The target is an AraC family transcriptional regulator from Phytoactinopolyspora.

Target sequence: MLDDAIGPDGQPVPDLELDLDVPDYVEHALRIIHKNPTEVISTAQLAQQVSIGERSLQLRFKRHLGVTPMAYVRAVRLDRIREILIDSRPGHGPTLDRISREWGFNHYGHFAAEYRNRFGERPNETLRRRPDATAT

Starting nanobody, numbered sequentially along the chain: QVKLEESGGGLVQAGRSLRLSCAASEHLSDIILMGWFRQAPGKERESVAVIIIGGGSTSYADSVKGRFTISRDNAKKTLYLQMNSLKPEDTAVYYCAAKRVDRPGGKSWGQGTQVTVSS

This is the structural model for those sequences.
């Protein structure tokens, strides 16, 4: 029934049944992150909320999800920001500095680089384009 | 309610390639996993590849490892399955699926796209 999330080389893999085969506290941590990603400001805080040590949470996120907890949080934040930018009018959207700070990015340059790495375009380029309402 | 729609299937010769796409009809910020599954005639549906959306980690069935690549265009919210070196045993209906963070009722499935690999 339970498949370990460790692949044949000892590296972590996702559950092939389209379900995370992870400890309950990792699933709880994921629910916390996705519900309010701006409220998760550190791995230590998140670990405390799910009643586990910070190091253990780091290891489990790396093992089962392939990233650190805060890297996962930032990815969720970036996805939320992009959806806001796509839904805004081109040329009339929120200031990028303000939205990046609202979503917990302290340095605009770092935010813009992370955004570009994830989406292949800069945040202001997203604002200049019409929203892509379909994949065609 | 998430609606998924697959495309890119068809008839192809063995040894050739196809790329499947799966488009989502709605905002998907709470998706944690996406994957491709397939069902051959007379067989049970099986996992092909899964990707964790937040971290990008991937997993593959042994039968497709090294030949298939799952990926997601985060900007377009589109899931892809690149299928190289296709074999007749890859013939199946391919389904896209997504799991949201909410466990009860958190899985969504597409209608499927047929892939037929001829010798």
């Amino acid at each position: 029934m339970l498949d370990d999330a460790i692949g044949p080389d000892g590296q972590p893999v996702p559950d092939l049944e389209l379900d995370l085969d992870v400890p309950d506290y990792v699933e709880h941590a994921l629910r916390i992150i996705h519900k309010n990603p701006t409220e998760v400001i550190s791995t230590a805080q998140l670990a405390q909320q799910v009643s586990i040590g910070e190091r253990s949470l780091q290891l489990r996120f790396k093992r089962h999800l392939g990233v650190t907890p805060m890297a996962y949080v930032r990815a969720v934040r970036l996805d939320r920001i992009r959806e806001i930018l796509i839904d805004s009018r081109p040329g009339h959207g929120p200031t990028l500095d303000r939205i990046s700070r609202e979503w917990g990015f302290n340095h605009y340059g770092h935010f813009a680089a992370e955004y570009r790495n994830r989406f292949g375009e800069r945040p202001n380029e997203t604002l200049r384009r019409r929203p892509d309402a379909t994949a065609t | 309610q998430v609606k998924l729609e697959e495309s890119g299937g068809g008839l192809v010769q063995a040894g050739r390639s196809l790329r499947l796409s799966c488009a989502a009809s709605e905002h998907l910020s709470d998706i944690i996993l996406m994957g491709w599954f397939r069902q051959a005639p007379g067989k049970e549906r099986e996992s092909v590849a899964v990707i964790i959306i937040g971290g990008g980690s991937t997993s593959y069935a042994d039968s497709v490892k090294g030949r298939f690549t799952i990926s997601r265009d985060n900007a377009k919210k589109t899931l892809y399955l690149q299928m190289n070196s296709l074999k007749p045993e890859d013939t199946a209906v391919y389904y896209c699926a997504a799991k949201r963070v909410d466990r009860p009722g958190g899985k969504s499935w597409g209608q499927g796209t047929q892939v037929t690999v001829s010798s």

Every structure and outcome here comes from computation, not measurement.

Is S57R with V101I an upgrade over the starting nanobody? Yes, it is a predicted upgrade. R57 trades a hydrogen bond to the target's L65 backbone for packing against H64 and L65. The larger I101 keeps target R31 and H34, reaches L30 and adds a backbone hydrogen bond to R31. In the shifted pose, binder K99 also pairs with target D19. Either edit could be responsible, and both enter the template, the best design so far.

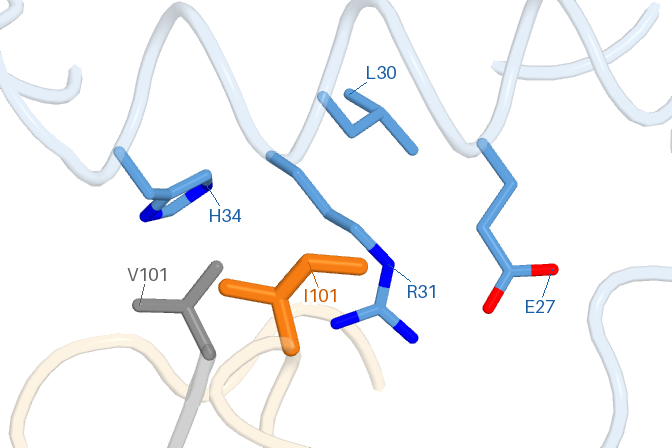
V101I beside target E27, L30, R31 and H34, with the old side chain gray, the new one orange and the target blue. Only one of the repeated predictions is pictured each time, with dashes for its possible hydrogen bonds; the text counts only contacts that most of the models share.

Do I31Y and G105Y compromise recognition of the target? Yes, predicted recognition suffers badly. The original residues only graze target H34 and D4, respectively, and neither tyrosine finds a steady partner. Their bulk may displace the binder, whose I32 leaves target L20 and H34. The template stands.

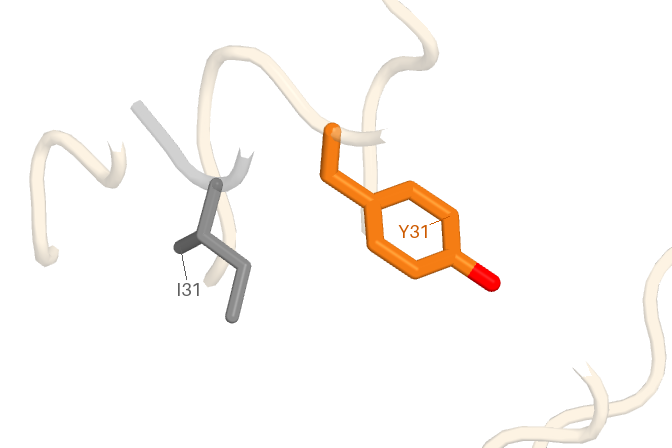
I31Y, with no target residue near enough to draw.

Should D30A, R57G and P104R go into affinity maturation? No, they are expected to undermine binding severely. A30 cannot keep the salt bridge to target R80, G57 gives up target H64 and L65, and R104 makes no lasting contact. The combined losses plausibly explain the decline.

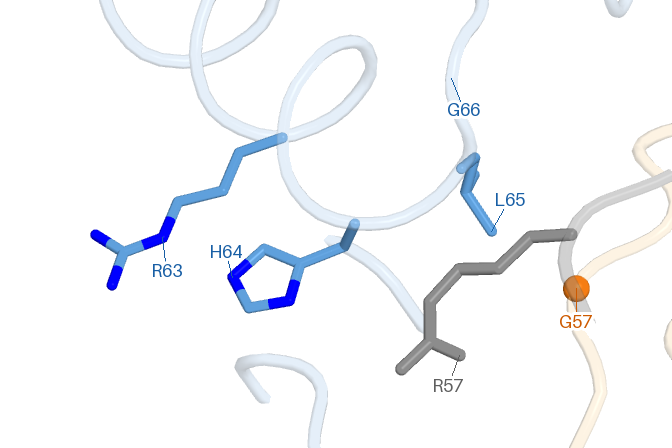
R57G beside target R63, H64, L65 and G66.

Would I32L with G56V improve, impair or maintain binding? The prediction is a large impairment. L32 contacts target L30 instead of L20 and H34. V56 gains target V67, but binder L33 and F37 lose target L18. Leucine is about as hydrophobic as isoleucine, so shape may matter at binder position 32.

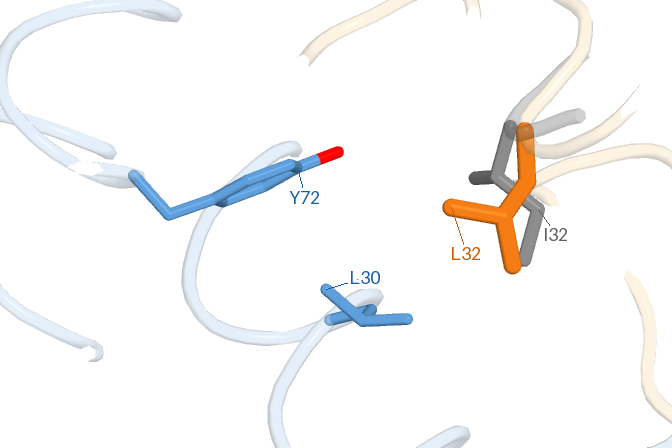
I32L near target L30 and Y72, with the old binder overlaid on the new pose.

If we make I52L, G54Y and R103L, do we lose affinity? No, predicted affinity rises greatly. Where glycine hardly reaches the target, Y54 lies against its H34, Y72, A75, V76, D79 and R118, and hydrogen-bonds to D79. A ring tipped with a hydroxyl suits this mixed nonpolar and charged surface. L52 retains target L65 and L103 has no steady partner, so Y54 is the likeliest contributor, though it is not tested alone. All three edits join the template.

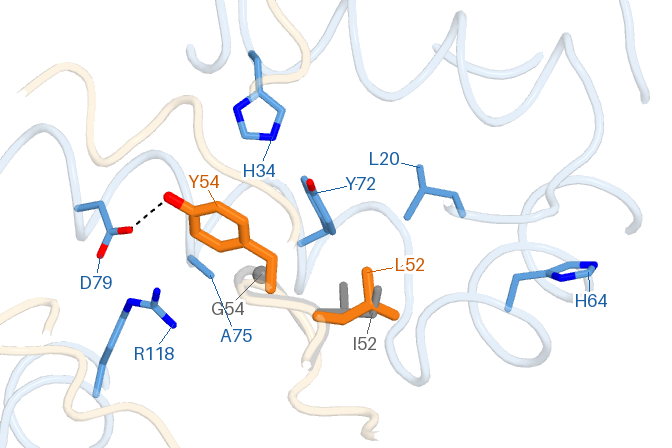
G54Y and I52L among target L20, H34, H64, Y72, A75, D79 and R118.

What verdict describes the predicted effect of V50G, I101Y and G105N on binding? Decline. G50 largely lets go of target L18, while Y101 loses target L30 and the hydrogen bond to R31. Binder position 105 stays out of contact. Thinner hydrophobic packing may be the cause, and the edits are dropped.

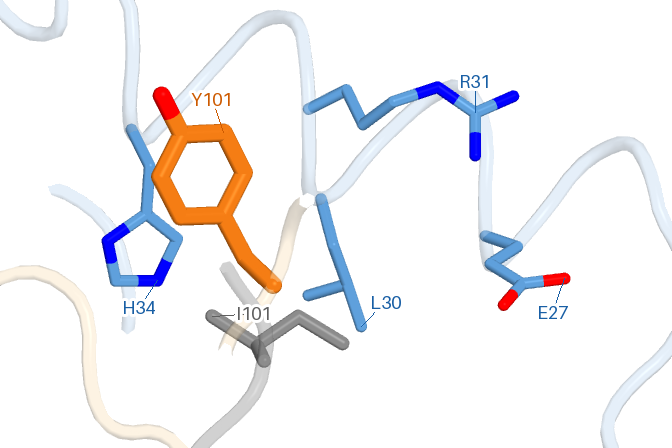
I101Y beside target E27, L30, R31 and H34.

Is the S29T, I32S and L103V variant an upgrade over the template? No, it is a steep predicted downgrade. T29 exchanges hydrogen bonds with target H34 and R80 for contact with E83. Small, polar S32 abandons target L20 and H34, suggesting a need for nonpolar bulk there. Binder position 103 remains unengaged.

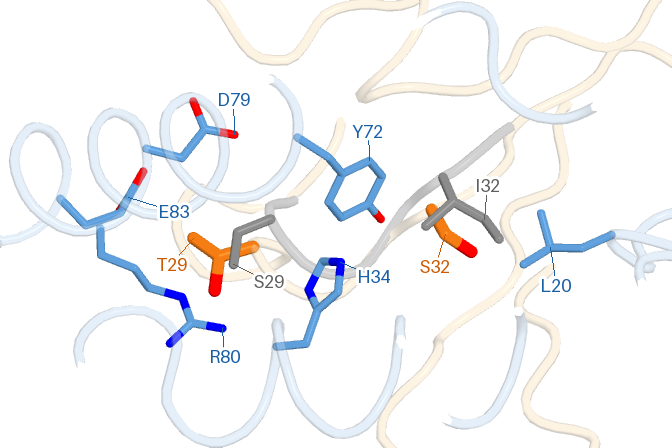
S29T and I32S with target L20, H34, Y72, D79, R80 and E83.

Do Y54L and S108N compromise recognition? Yes, modelled recognition weakens. L54 holds only target Y72 and A75 and cannot hydrogen-bond to D79. Binder position 108 has no stable contact before or after, which points to the missing tyrosine.

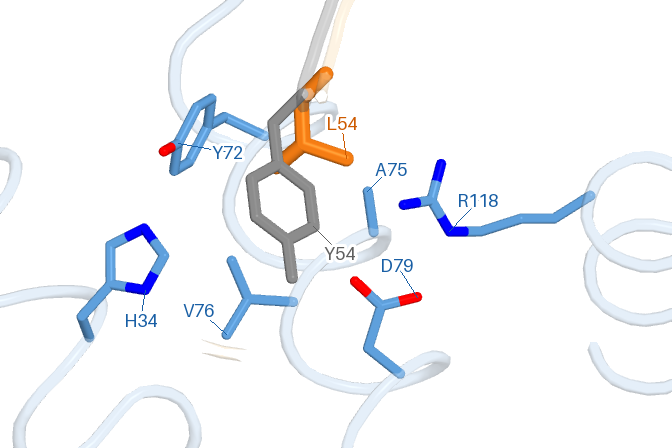
Y54L with target H34, Y72, A75, V76, D79 and R118.

Should I53R and A98F go into affinity maturation? They are optional, since predicted binding is about the same. I53 only brushes target R118, whereas R53 forms a salt bridge with target D79 but sits near the positive R118, so attraction and repulsion may cancel. F98, like alanine, just skims target L18. Neither edit is kept.

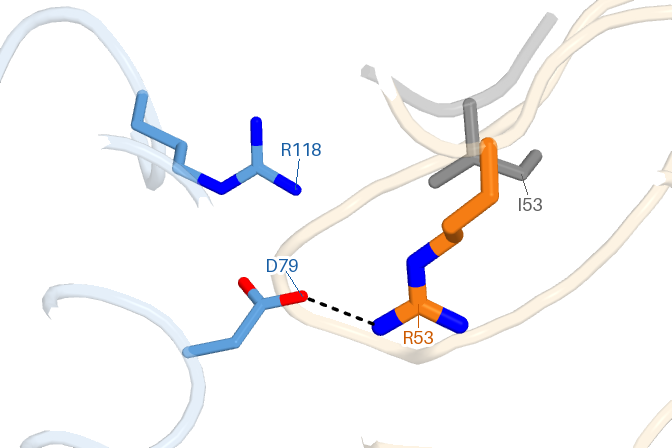
I53R beside target D79 and R118.

Would D30Y, I101R and K107S improve, impair or maintain binding? They are predicted to impair it sharply. The edits replace the binder's salt-bridge partner for target R80 and residues that rest on target L30, R31, H34 and L18. This variant cannot be placed reliably on the target, so its new contacts are unknown.

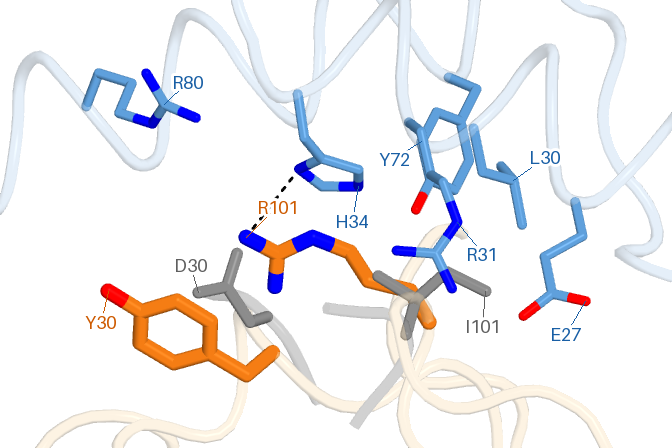
I101R and D30Y with target E27, L30, R31, H34, Y72 and R80.

If we make S29H, I101S and K107M, do we lose affinity? No, computed affinity roughly holds. H29 hydrogen-bonds to target E83 instead of H34 and R80, S101 keeps only target H34, and M107 leaves target L18. A new salt bridge from binder R45 to target D9 may compensate as the pose moves. The template is unchanged, but these three positions appear to have some freedom.

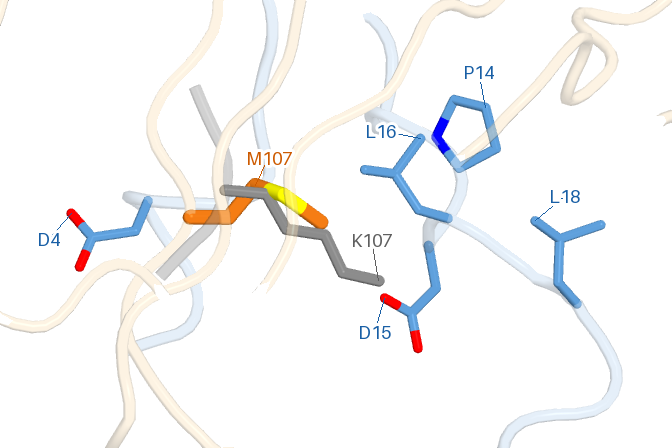
K107M near target D4, P14, D15, L16 and L18.

What is the predicted binding consequence of G35R, L52H and Y54D? Decline, and a large one. R35 gains a salt bridge to target E17, but H52 loses target L65 and D54 forfeits the tyrosine's whole patch. A short, negative side chain probably fits poorly near target D79.

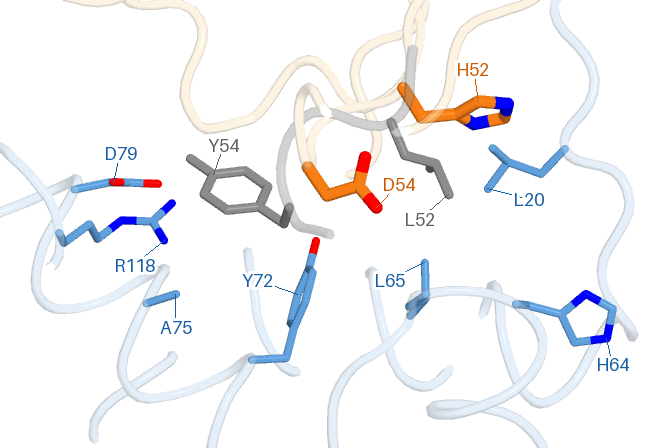
Y54D and L52H with target L20, H64, L65, Y72, A75, D79 and R118.

Are G55V, P104H and S108M an upgrade? No, they are a predicted sideways move and are left out. V55 turns glycine's glancing contact into packing on target V67 and Y72, while the other two positions stay unengaged. Binder D30 loses its salt bridge to target R80 and binder I101 its hydrogen bond to target R31, perhaps offsetting the gain.

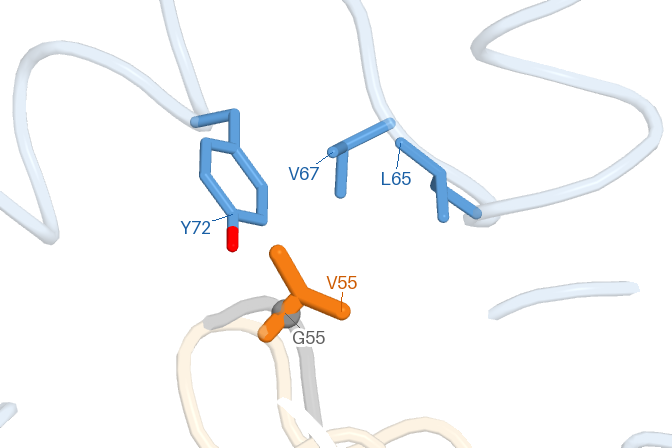
G55V near target L65, V67 and Y72, with the old binder overlaid on the new pose.

Do I32R and M34L compromise recognition? Yes, heavily, according to the prediction. Where isoleucine sits against target L20 and H34, R32 only grazes L20, V22 and L30, a nonpolar group that probably suits a charge poorly. L34 loses a faint contact with target L18, and binder N74 slips off target R118 and F119.

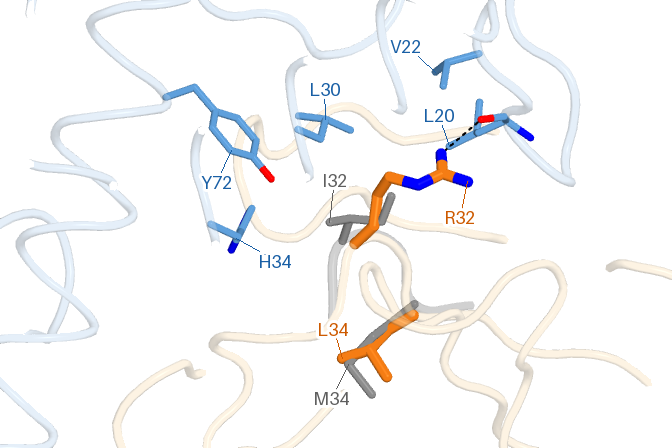
I32R and M34L with target L20, V22, L30, H34 and Y72.

Should Y54P and R57F go into affinity maturation? No, expected binding is far weaker. P54 retains only target Y72 and V76, lacking tyrosine's reach and hydroxyl. F57 loses arginine's hydrogen bond to the target's R63 backbone and its packing on H64. Both losses may contribute.

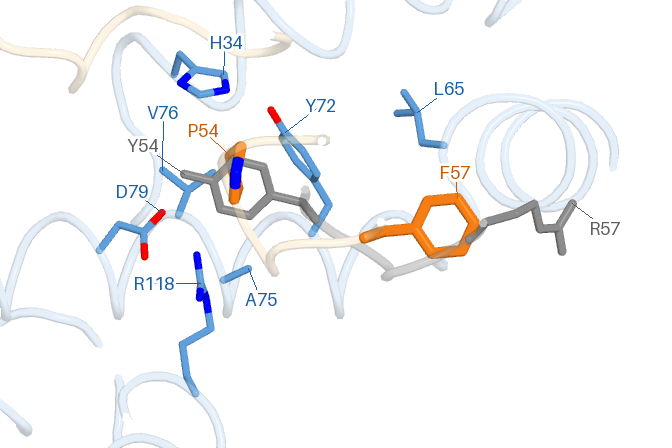
Y54P and R57F with target H34, L65, Y72, A75, V76, D79 and R118.

Would L28I with Y54K improve, impair or maintain binding? A large impairment is predicted. I28 loses only a marginal contact with target E83. K54 forms a salt bridge with target D79 and keeps H34, Y72 and V76, but loses A75 and R118 as the pose shifts. Charge pairing apparently cannot replace the broad aromatic ring.

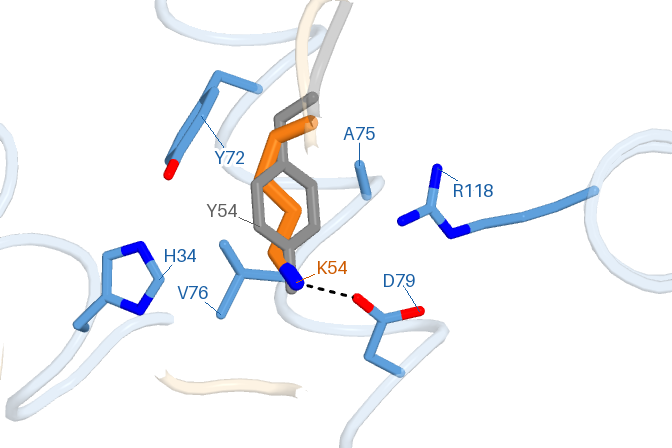
Y54K with target H34, Y72, A75, V76, D79 and R118.

The best design overall carries I52L, G54Y, S57R, V101I and R103L. It has a confidently modelled interface and is predicted to bind far better than the starting nanobody.

Final sequence: QVKLEESGGGLVQAGRSLRLSCAASEHLSDIILMGWFRQAPGKERESVAVILIYGGRTSYADSVKGRFTISRDNAKKTLYLQMNSLKPEDTAVYYCAAKRIDLPGGKSWGQGTQVTVSS

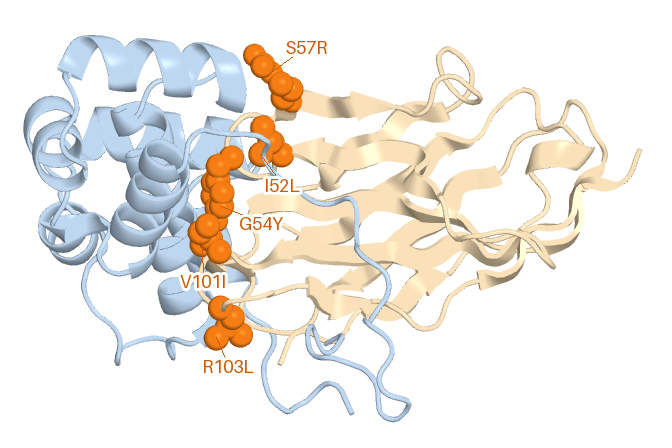
The final complex, with the target pale blue, the binder pale orange and side chains that differ from the start as orange spheres.

Against this target, the predictions favor tyrosine at binder position 54, covering the helical surface around target Y72 and hydrogen-bonding to D79. They also favor isoleucine at binder position 32, against target L20 and H34. Binder L33, F37 and V50 supply hydrophobic packing around target L18, while binder L52 and R57 engage target R63 to L65. Binder S29, D30 and I101 add contacts around target H34 and R80, although some of these can be traded without predicted cost.

The predictions argue against leucine, proline or a charged residue at binder position 54, against leucine, serine or arginine at 32, and against trimming 50 or 57 to glycine. Added bulk that finds no partner shows no clear benefit. Because every variant combines edits, these preferences for single positions remain inferences.